Mutational analysis of an antibody Fv against a DUF4326 domain-containing protein from Micrococcales

Target, a sequence that may be one domain of the full protein: MTSPVRVRLSRRAGFTLPANTVSVAAPTRWANPFRPAARTLEANQAAVEHFTAYLRRNPALVDQAVKELSGRNLACWCALNLPCHADIWLALVKPTASK

Starting antibody, heavy chain (VH) then light chain (VL), each numbered sequentially from its first residue: VH: QVQLVQSGAEVKKPGSSVKVSCKASGGTSPIYMISWVRQAPGQGLEWMGGIIVGVEVENYAQKFQGRVTITADESTSTAYMELSSLRSEDTAVYYCARKDLFAQMTGLVYWGRGTLVTVSS VL: DIQMTQSPSTLSASVGDRVTITCRASEGIKDDLAWYQQKPGKAPKLLIYKATNLKSGVPSRFSGSRSGTEFTLTISSLQPDDFATYYCQQEYSRLYTFGGGTKVEIK

Modelled complex:
């Protein structure tokens, strides 16, 4: 009974998504349309900056994400030690009211 | 290391507004969350609200809904909290606190030193 | 808003004592519970995040545990530096809430 986390996708044989996990990588509608130019901290930070501006322009997508992603682990290809658009989704889809 | 520098102490009259600033220095994160937490003399910590900087999503504690406005200016790495219709009960130290969204560690890691706001006639 | 009920409100203890502070959430918050220490005139300091994880640089005599919606901060052997006020805080919701605080005083 732990809070949702990032999960790293893998192409290794036998990999399956953990329970209660949704991919936010391409081609899903949750993907960051701004790919990092390299696999570096700086490139990932830049991609996330573009993503935040994109979300600001797309409030309906954020509303849908709250409905569909809340409470779920979110998977993408980025290394877990790099910033990723999945971090933004995890923060945005947290509950706002008691159930 | 991130350092949060808050604006100075203020003395206000009832019915007026106060706007407290919180500038982050030393950090390179493009997005972070800033929370505002107050503490009246001899009392506990009270969360007022917060903003996810970058996407500009704000949330407010029910008690402060309608009186508090939290904003951010990404270009200056500064967040603001404005509290309106001040009453003597609003006399408190106002803290800003920051959580980086790219760190997997949770919790409010970085705190400002606080801004004393005194409301008196 | 999620209510955090913290007890006791005040605790008198001696150096070397084992100290236990509890917080109860009004509903399920998973492991999204942090513990803070605050000394007079200073900002709070994060001790424990995700209910059980000790922040880097915090002495190992501090520990956190969880049972359902009840969370516990333990100081295994109280030191002079530990006389302070302690707060729990939930981060499950985007509407954060603090417990009422526990002041640990010298006996």
């Amino acid at each position: 009974m732990t809070s949702p986390v990032r999960v790293r996708l893998s192409r290794r044989a036998g990999f399956t998504l953990p329970a209660n996990t949704v991919s936010v990588a391409a081609p899903t509608r949750w993907a960051n349309p701004f790919r990092p130019a390299a696999r570096t901290l700086e490139a990932n930070q830049a991609a996330v900056e573009h993503f935040t501006a994109y979300l600001r322009r797309n409030p309906a997508l954020v509303d849908q994400a709250v409905k569909e992603l809340s409470g779920r682990n979110l998977a993408c290809w980025c290394a877990l030690n790099l910033p990723c658009h999945a971090d933004i989704w995890l923060a945005l889809v947290k509950p706002t009211a008691s159930k | 290391q991130v350092q949060l520098v808050q604006s100075g102490a203020e003395v206000k009259k009832p019915g007026s507004s106060v706007k407290v600033s919180c500038k982050a220095s030393g950090g390179t994160s493009p997005i972070y969350m800033i929370s505002w937490v107050r503490q009246a003399p001899g009392q506990g910590l009270e969360w007022m609200g917060g903003i996810i900087v970058g996407v500009e999503v704000e949330n407010y504690a029910q008690k402060f809904q309608g009186r508090v406005t939290i904003t951010a200016d990404e270009s200056t790495s500064t967040a603001y909290m404005e509290l309106s219709s001040l009453r003597s009960e609003d006399t408190a130290v106002y803290y800003c606190a920051r959580k980086d969204l790219f760190a997997q560690m949770t919790g409010l890691v970085y705190w400002g030193r606080g801004t004393l706001v005194t409301v008196s006639s | 808003d999620i209510q955090m009920t913290q007890s006791p409100s005040t605790l008198s203890a001696s150096v070397g004592d084992r100290v236990t502070i509890t917080c109860r959430a009004s509903e399920g918050i998973k492991d999204d519970l942090a513990w803070y220490q605050q000394k007079p005139g200073k900002a709070p300091k994060l001790l424990i995040y995700k209910a059980t994880n000790l922040k880097s640089g915090v002495p190992s005599r501090f520990s956190g545990s969880r049972s359902g919606t009840e969370f516990t901060l333990t100081i295994s052997s109280l030191q002079p530096d530990d006389f302070a006020t302690y707060y729990c805080q939930q981060e499950y919701s985007r509407l954060y809430t603090f417990g009422g605080g526990t002041k640990v005083e010298i006996k």

Every structure and every binding outcome reported here was computed from predicted models; nothing was measured in the laboratory.

1. The first candidate combined heavy-chain G54P in CDR-H2 with light-chain Y92N and L95A in CDR-L3, and a large predicted loss followed. In the starting antibody, which served as the current lead, the backbone of heavy-chain Gly54 hydrogen-bonded to target Arg56, while light-chain Tyr92 and Leu95 lay against target Pro95 and Thr96. The model of the candidate gave no placement reliable enough to read new contacts from. Both light-chain mutations removed side-chain bulk, which may have contributed, but the three effects could not be separated. The current lead was unchanged.

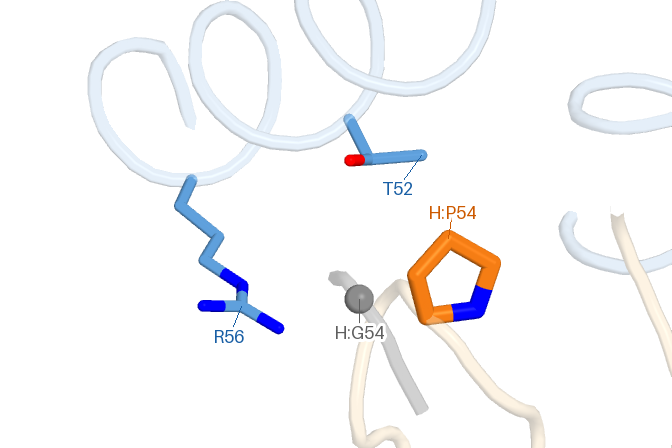
Close-up of heavy-chain G54P with target Thr52 and Arg56; the old side chain is gray, the new one orange and the target's residues blue. In every panel, a dashed line is a polar contact in that particular model; the text counts only contacts that most of the models share.

2. Heavy-chain V57T in CDR-H2 was tested together with F102L and M105I in CDR-H3. The candidate was predicted to bind far more weakly. Val57 had packed against target Leu92, and Thr57 made no lasting contact. Phe102 had covered target Pro83 and Asp87, whereas Leu102 shifted to Asp87 and Ile88. Residue 105 made no lasting contact in either form. One plausible reason is that leucine lacks the flat aromatic ring that had rested on Pro83, although V57T could equally have contributed. The current lead was retained.

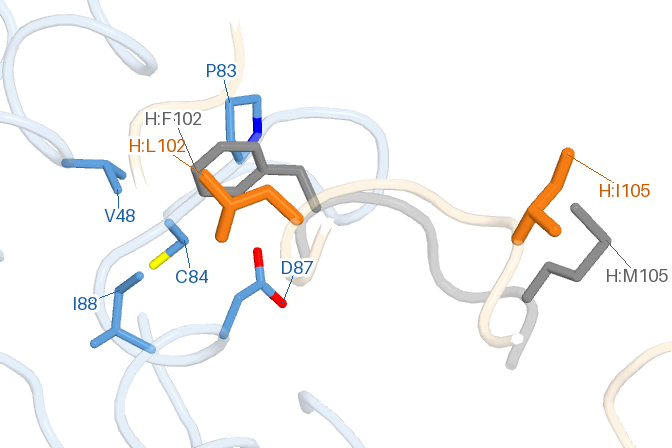
Close-up of heavy-chain F102L and M105I with target Val48, Pro83, Cys84, Asp87 and Ile88.

3. The next candidate carried heavy-chain L101Y in CDR-H3 and light-chain Y92W and S93G in CDR-L3; it was computed to be unfavorable, by a plain margin. Tyr101 still packed on target Ala91, as Leu101 had, and Trp92 still packed on target Pro95. The clearest local change was at light-chain position 93, where the serine side chain had hydrogen-bonded to the backbone of Pro95. Glycine has no side chain to make that bond, which probably cost something. Heavy-chain contacts to target Gln45, Ala91 and Arg56 were also lost elsewhere, so the blame could not be assigned to one mutation. The current lead stood.

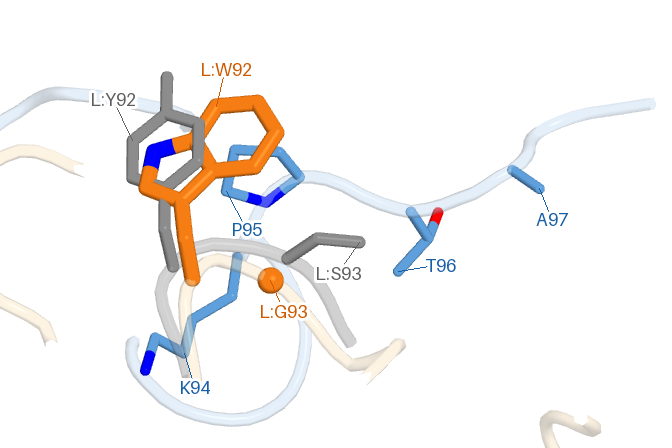
Close-up of light-chain S93G and Y92W with target Lys94, Pro95, Thr96 and Ala97.

4. Heavy-chain I31V in CDR-H1 was paired with Q104G in CDR-H3, and the prediction was neutral. Ile31 had packed on target Ile88; Val31 kept that contact and also reached target Val48. Gln104 had only grazed target Arg6, and Gly104 made no lasting contact. Valine is slightly smaller than isoleucine but equally nonpolar, which may be why the exchange was tolerated. With no predicted gain, neither mutation was carried forward.

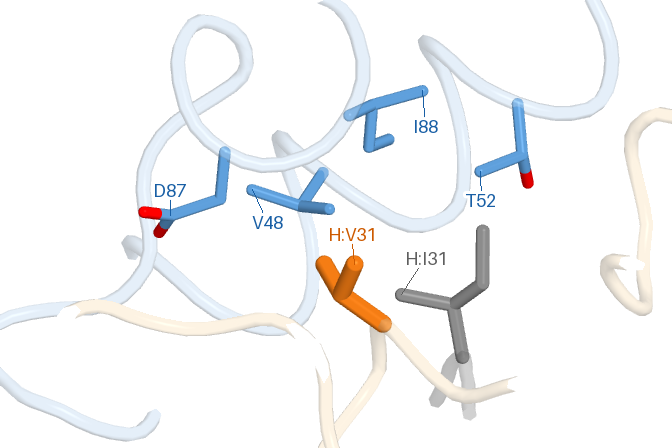
Close-up of heavy-chain I31V with target Val48, Thr52, Asp87 and Ile88.

5. Three light-chain mutations were then combined: K30Y in CDR-L1, and S93T and R94K in CDR-L3. A plain predicted gain resulted. Lys30 had touched only target Thr2, while Tyr30 packed across target Met1, Thr2 and Ser3. Ser93 gave up its hydrogen bond to the Pro95 backbone, but Thr93 packed on target Pro95, Thr96 and Ala97. Lys94 reproduced the contacts of Arg94, including the side-chain hydrogen bond to the backbone of target Leu92. Contacts from light-chain Asp31 and Arg66 to the first residues of the target were lost. The larger, aromatic Tyr30 may have compensated for them, though no single mutation was isolated. All three were carried forward in the new current lead.

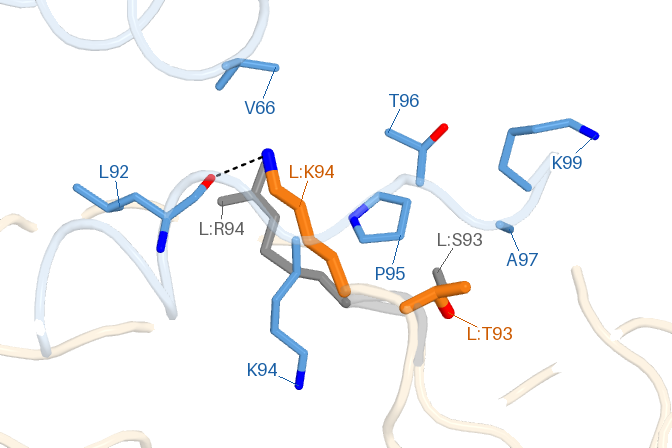
Close-up of light-chain R94K and S93T with target Val66, Leu92, Lys94, Pro95, Thr96, Ala97 and Lys99.

6. From this new lead, light-chain E27D in CDR-L1 was joined to K94Y and L95F in CDR-L3. The combination was computed to be strongly unfavorable. Before the change, Glu27 lightly touched target Ser98, Lys94 bonded to the Leu92 backbone and packed on target Lys94, and Leu95 had no lasting contact. The candidate's interface could not be modelled with confidence, so its new contacts were not interpretable. Replacing light-chain Lys94 with tyrosine removed a flexible, charged side chain, a possible but unproven cause. The current lead was kept.

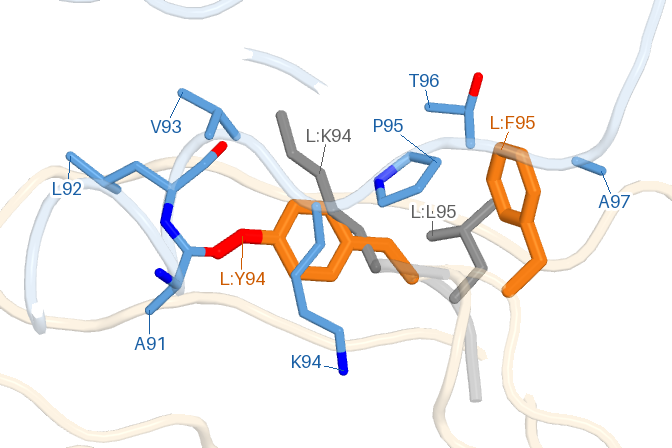
Close-up of light-chain K94Y and L95F with target Ala91, Leu92, Val93, Lys94, Pro95, Thr96 and Ala97.

7. Heavy-chain G54F in CDR-H2 and F102Y in CDR-H3 were introduced together, with a large predicted loss. Phe54 gained packing on target Thr52 and Ile88 while the backbone hydrogen bond to Arg56 persisted. Tyr102 kept the contact with target Pro83 and added one with Asp87. The only contact lost was that of heavy-chain Ile52 with target Ala91. These contacts did not account for so large a loss, and the two mutations were not tested apart. The current lead did not change.

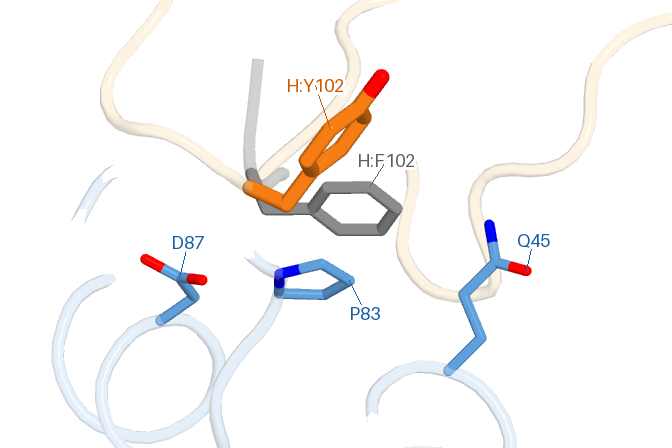
Close-up of heavy-chain F102Y with target Gln45, Pro83 and Asp87.

8. The following candidate contained heavy-chain G54W in CDR-H2, heavy-chain F102V in CDR-H3 and light-chain D32T in CDR-L1, and it was predicted to bind far more weakly. In the current lead, Gly54 supplied its backbone hydrogen bond to target Arg56, Phe102 packed on target Pro83, and light-chain Asp32 hydrogen-bonded to target Ser3. No trustworthy arrangement of the new complex was obtained. Valine is smaller than phenylalanine and not aromatic, so reduced cover over Pro83 was one possible factor among three. The current lead was retained.

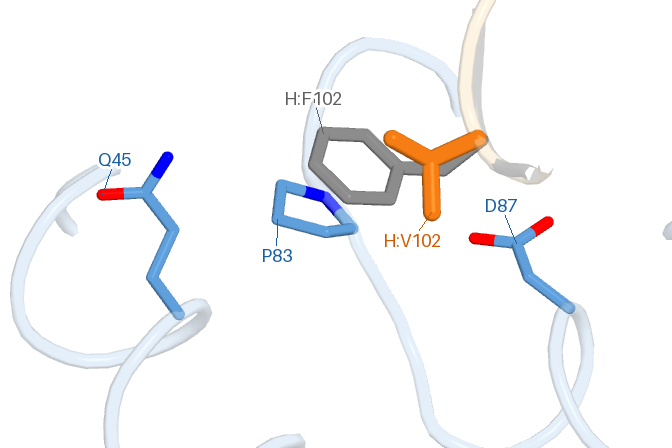
Close-up of heavy-chain F102V, laid onto the earlier design's pose, with target Gln45, Pro83 and Asp87.

9. Heavy-chain G54D in CDR-H2, heavy-chain L101Q in CDR-H3 and light-chain Y30S in CDR-L1 were tested next; the predicted loss was large. Asp54 kept the backbone hydrogen bond to Arg56 and packed on target Thr52, and Gln101 remained against target Ala91. Ser30 exchanged the broad packing of Tyr30 for hydrogen bonds to the backbone of target Met1 and Ser3. Light-chain Asp31 also regained contacts with Thr2 and Ser3. The loss of the large aromatic side chain at position 30 may have outweighed these polar gains, but the other mutations remained possible causes. None was adopted.

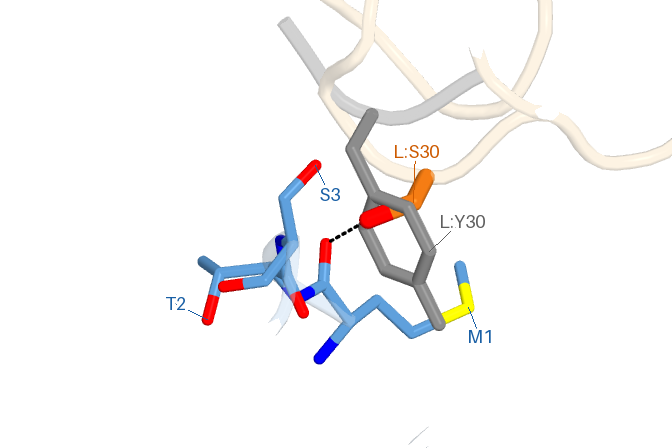
Close-up of light-chain Y30S with target Met1, Thr2 and Ser3.

10. Heavy-chain F102Q in CDR-H3 was combined with light-chain D31N in CDR-L1 and T93I in CDR-L3. This candidate was computed to be unfavorable, though not among the most severe cases. Gln102 lost the packing on target Pro83 and only brushed Asp87. Asn31, by contrast, gained packing on target Thr2 and a hydrogen bond to the Ser3 backbone, while Ile93 kept target Pro95 and Ala97 but not Thr96. The likeliest weakness was the replacement of an aromatic side chain by a polar one at position 102, although this was not isolated. The current lead stayed in place.

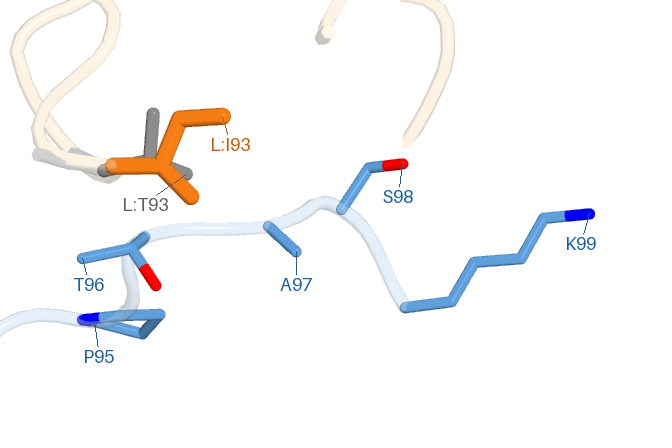
Close-up of light-chain T93I with target Pro95, Thr96, Ala97, Ser98 and Lys99.

11. Light-chain D31T in CDR-L1 and T93S in CDR-L3 gave no appreciable predicted change. Asp31 had only skimmed target Thr2 and Ser3, and Thr31 made no lasting contact. Ser93 replaced the packing of Thr93 with a hydrogen bond to the backbone of target Pro95. That polar contact may have offset the lost packing. The current lead kept Asp31 and Thr93.

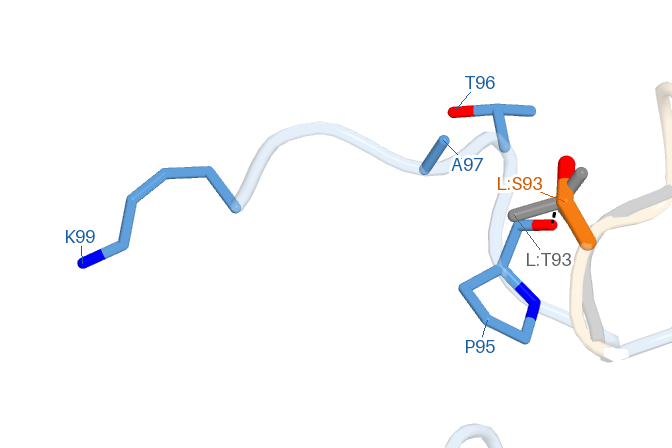
Close-up of light-chain T93S with target Pro95, Thr96, Ala97 and Lys99.

12. Two CDR-H1 mutations in the heavy chain, I31T and M33L, were also predicted to be neutral together. Ile31 packed on target Val48 and Ile88 in the current lead; Thr31 retained Ile88 and exchanged Val48 for Thr52. Residue 33 had no lasting target contact before or after. Threonine is close in size to the residue it replaced and still carries a methyl group, which may explain the tolerance. Neither mutation was carried forward.

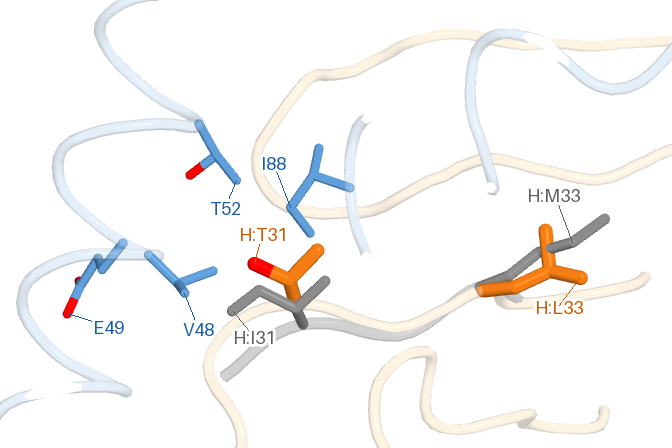
Close-up of heavy-chain I31T and M33L with target Val48, Glu49, Thr52 and Ile88.

13. Heavy-chain I52Q in CDR-H2 and light-chain D32G in CDR-L1 produced a plain predicted loss. Gln52 moved from target Ala91 to Leu92. Gly32 could no longer form the side-chain hydrogen bond that Asp32 had made to target Ser3, a probable cost. Light-chain Asp31 gained contacts with Thr2 and Ser3, yet these did not rescue the prediction. The separate contributions remained unknown, and the current lead was unaltered.

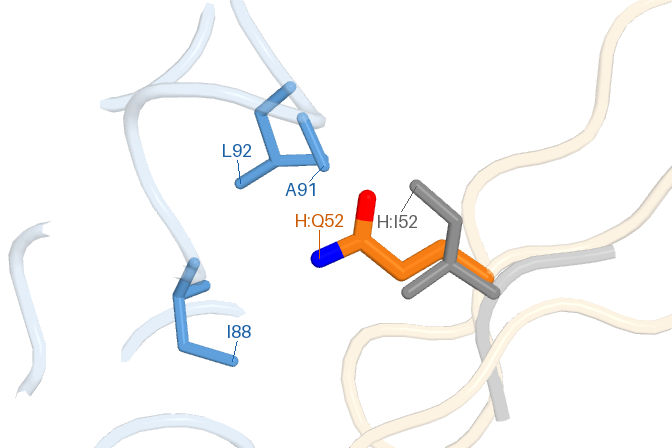
Close-up of heavy-chain I52Q with target Ile88, Ala91 and Leu92.

14. Heavy-chain G54W and V55Q in CDR-H2 were joined to light-chain K94Q in CDR-L3, and the candidate was predicted to bind far more weakly. Val55 had packed on target Thr52 and Leu92, Gly54 had bonded through its backbone to Arg56, and light-chain Lys94 had bonded to the Leu92 backbone. The new interface was too uncertain to interpret. Placing polar glutamine where valine had met nonpolar Leu92 may have been unfavorable, but this was only one of three changes. The current lead was preserved.

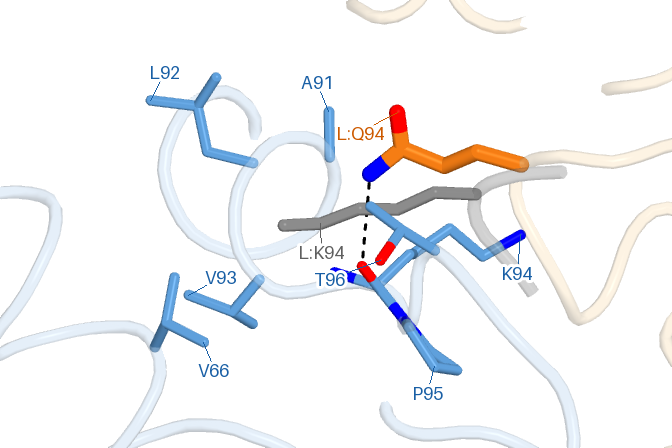
Close-up of light-chain K94Q with target Val66, Ala91, Leu92, Val93, Lys94, Pro95 and Thr96.

15. Heavy-chain P30N in CDR-H1 was paired with K99Q in CDR-H3, giving a plain predicted gain. Pro30 had packed on target Gln45 and Glu49; Asn30 kept Glu49 and added a hydrogen bond to it. Lys99 had sat near target Lys94, and neutral Gln99 made no lasting contact, so relief of like-charge repulsion was a reasonable inference. Heavy-chain Ile31 moved from Ile88 to Glu49 and Thr52, and Phe102 gained target Val48. The two mutations were not separated, and both entered the new lead.

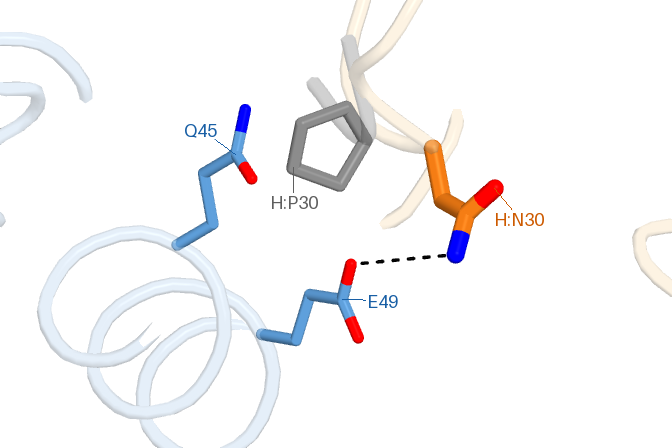
Close-up of heavy-chain P30N with target Gln45 and Glu49.

The last lead was the best design overall, with a large predicted gain over the starting antibody. It combined heavy-chain P30N and K99Q with light-chain K30Y, S93T and R94K.

Final antibody, heavy chain then light chain: VH: QVQLVQSGAEVKKPGSSVKVSCKASGGTSNIYMISWVRQAPGQGLEWMGGIIVGVEVENYAQKFQGRVTITADESTSTAYMELSSLRSEDTAVYYCARQDLFAQMTGLVYWGRGTLVTVSS VL: DIQMTQSPSTLSASVGDRVTITCRASEGIYDDLAWYQQKPGKAPKLLIYKATNLKSGVPSRFSGSRSGTEFTLTISSLQPDDFATYYCQQEYTKLYTFGGGTKVEIK

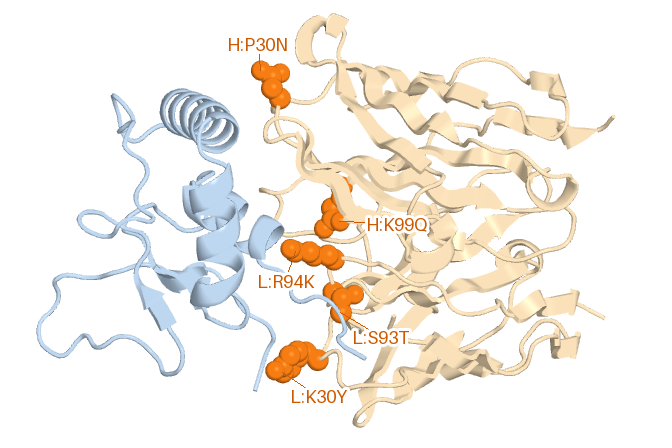
The whole final complex, with the target pale blue, the binder pale orange and the side chains that differ from the start shown as orange spheres.

What this target wants from a binder

The predictions favor a nonpolar heavy-chain surface against the target's helices. Ile52, Val55, Val57 and Leu101 met Ala91 or Leu92, and every candidate that altered one of them was predicted to lose, though always alongside other mutations. Phe102 is best kept: leucine, tyrosine, valine and glutamine all appeared in losing combinations. Gly54 also deserves caution, since proline, phenylalanine, tryptophan and aspartate each accompanied a large predicted loss, even where its backbone bond to Arg56 survived. Position 31 was more forgiving, accepting valine or threonine without apparent cost.

Near target Glu49, a polar residue such as Asn30 is favored, and near target Lys94 a neutral residue at heavy-chain position 99 appears preferable to lysine. These two preferences rest on one combined result.

On the light chain, the predictions favor aromatic Tyr30 over the target's first residues and an acidic Asp32 beside Ser3. Position 93 suits a small side chain that can pack or hydrogen-bond: threonine and serine fared alike, while glycine and isoleucine appeared only in losing combinations. A long, positively charged residue is favored at position 94, where tyrosine and glutamine accompanied large losses. Above all, the predictions advise against polar substitutions in the nonpolar heavy-chain patch and against adding a side chain at Gly54, while the individual effects remain to be separated.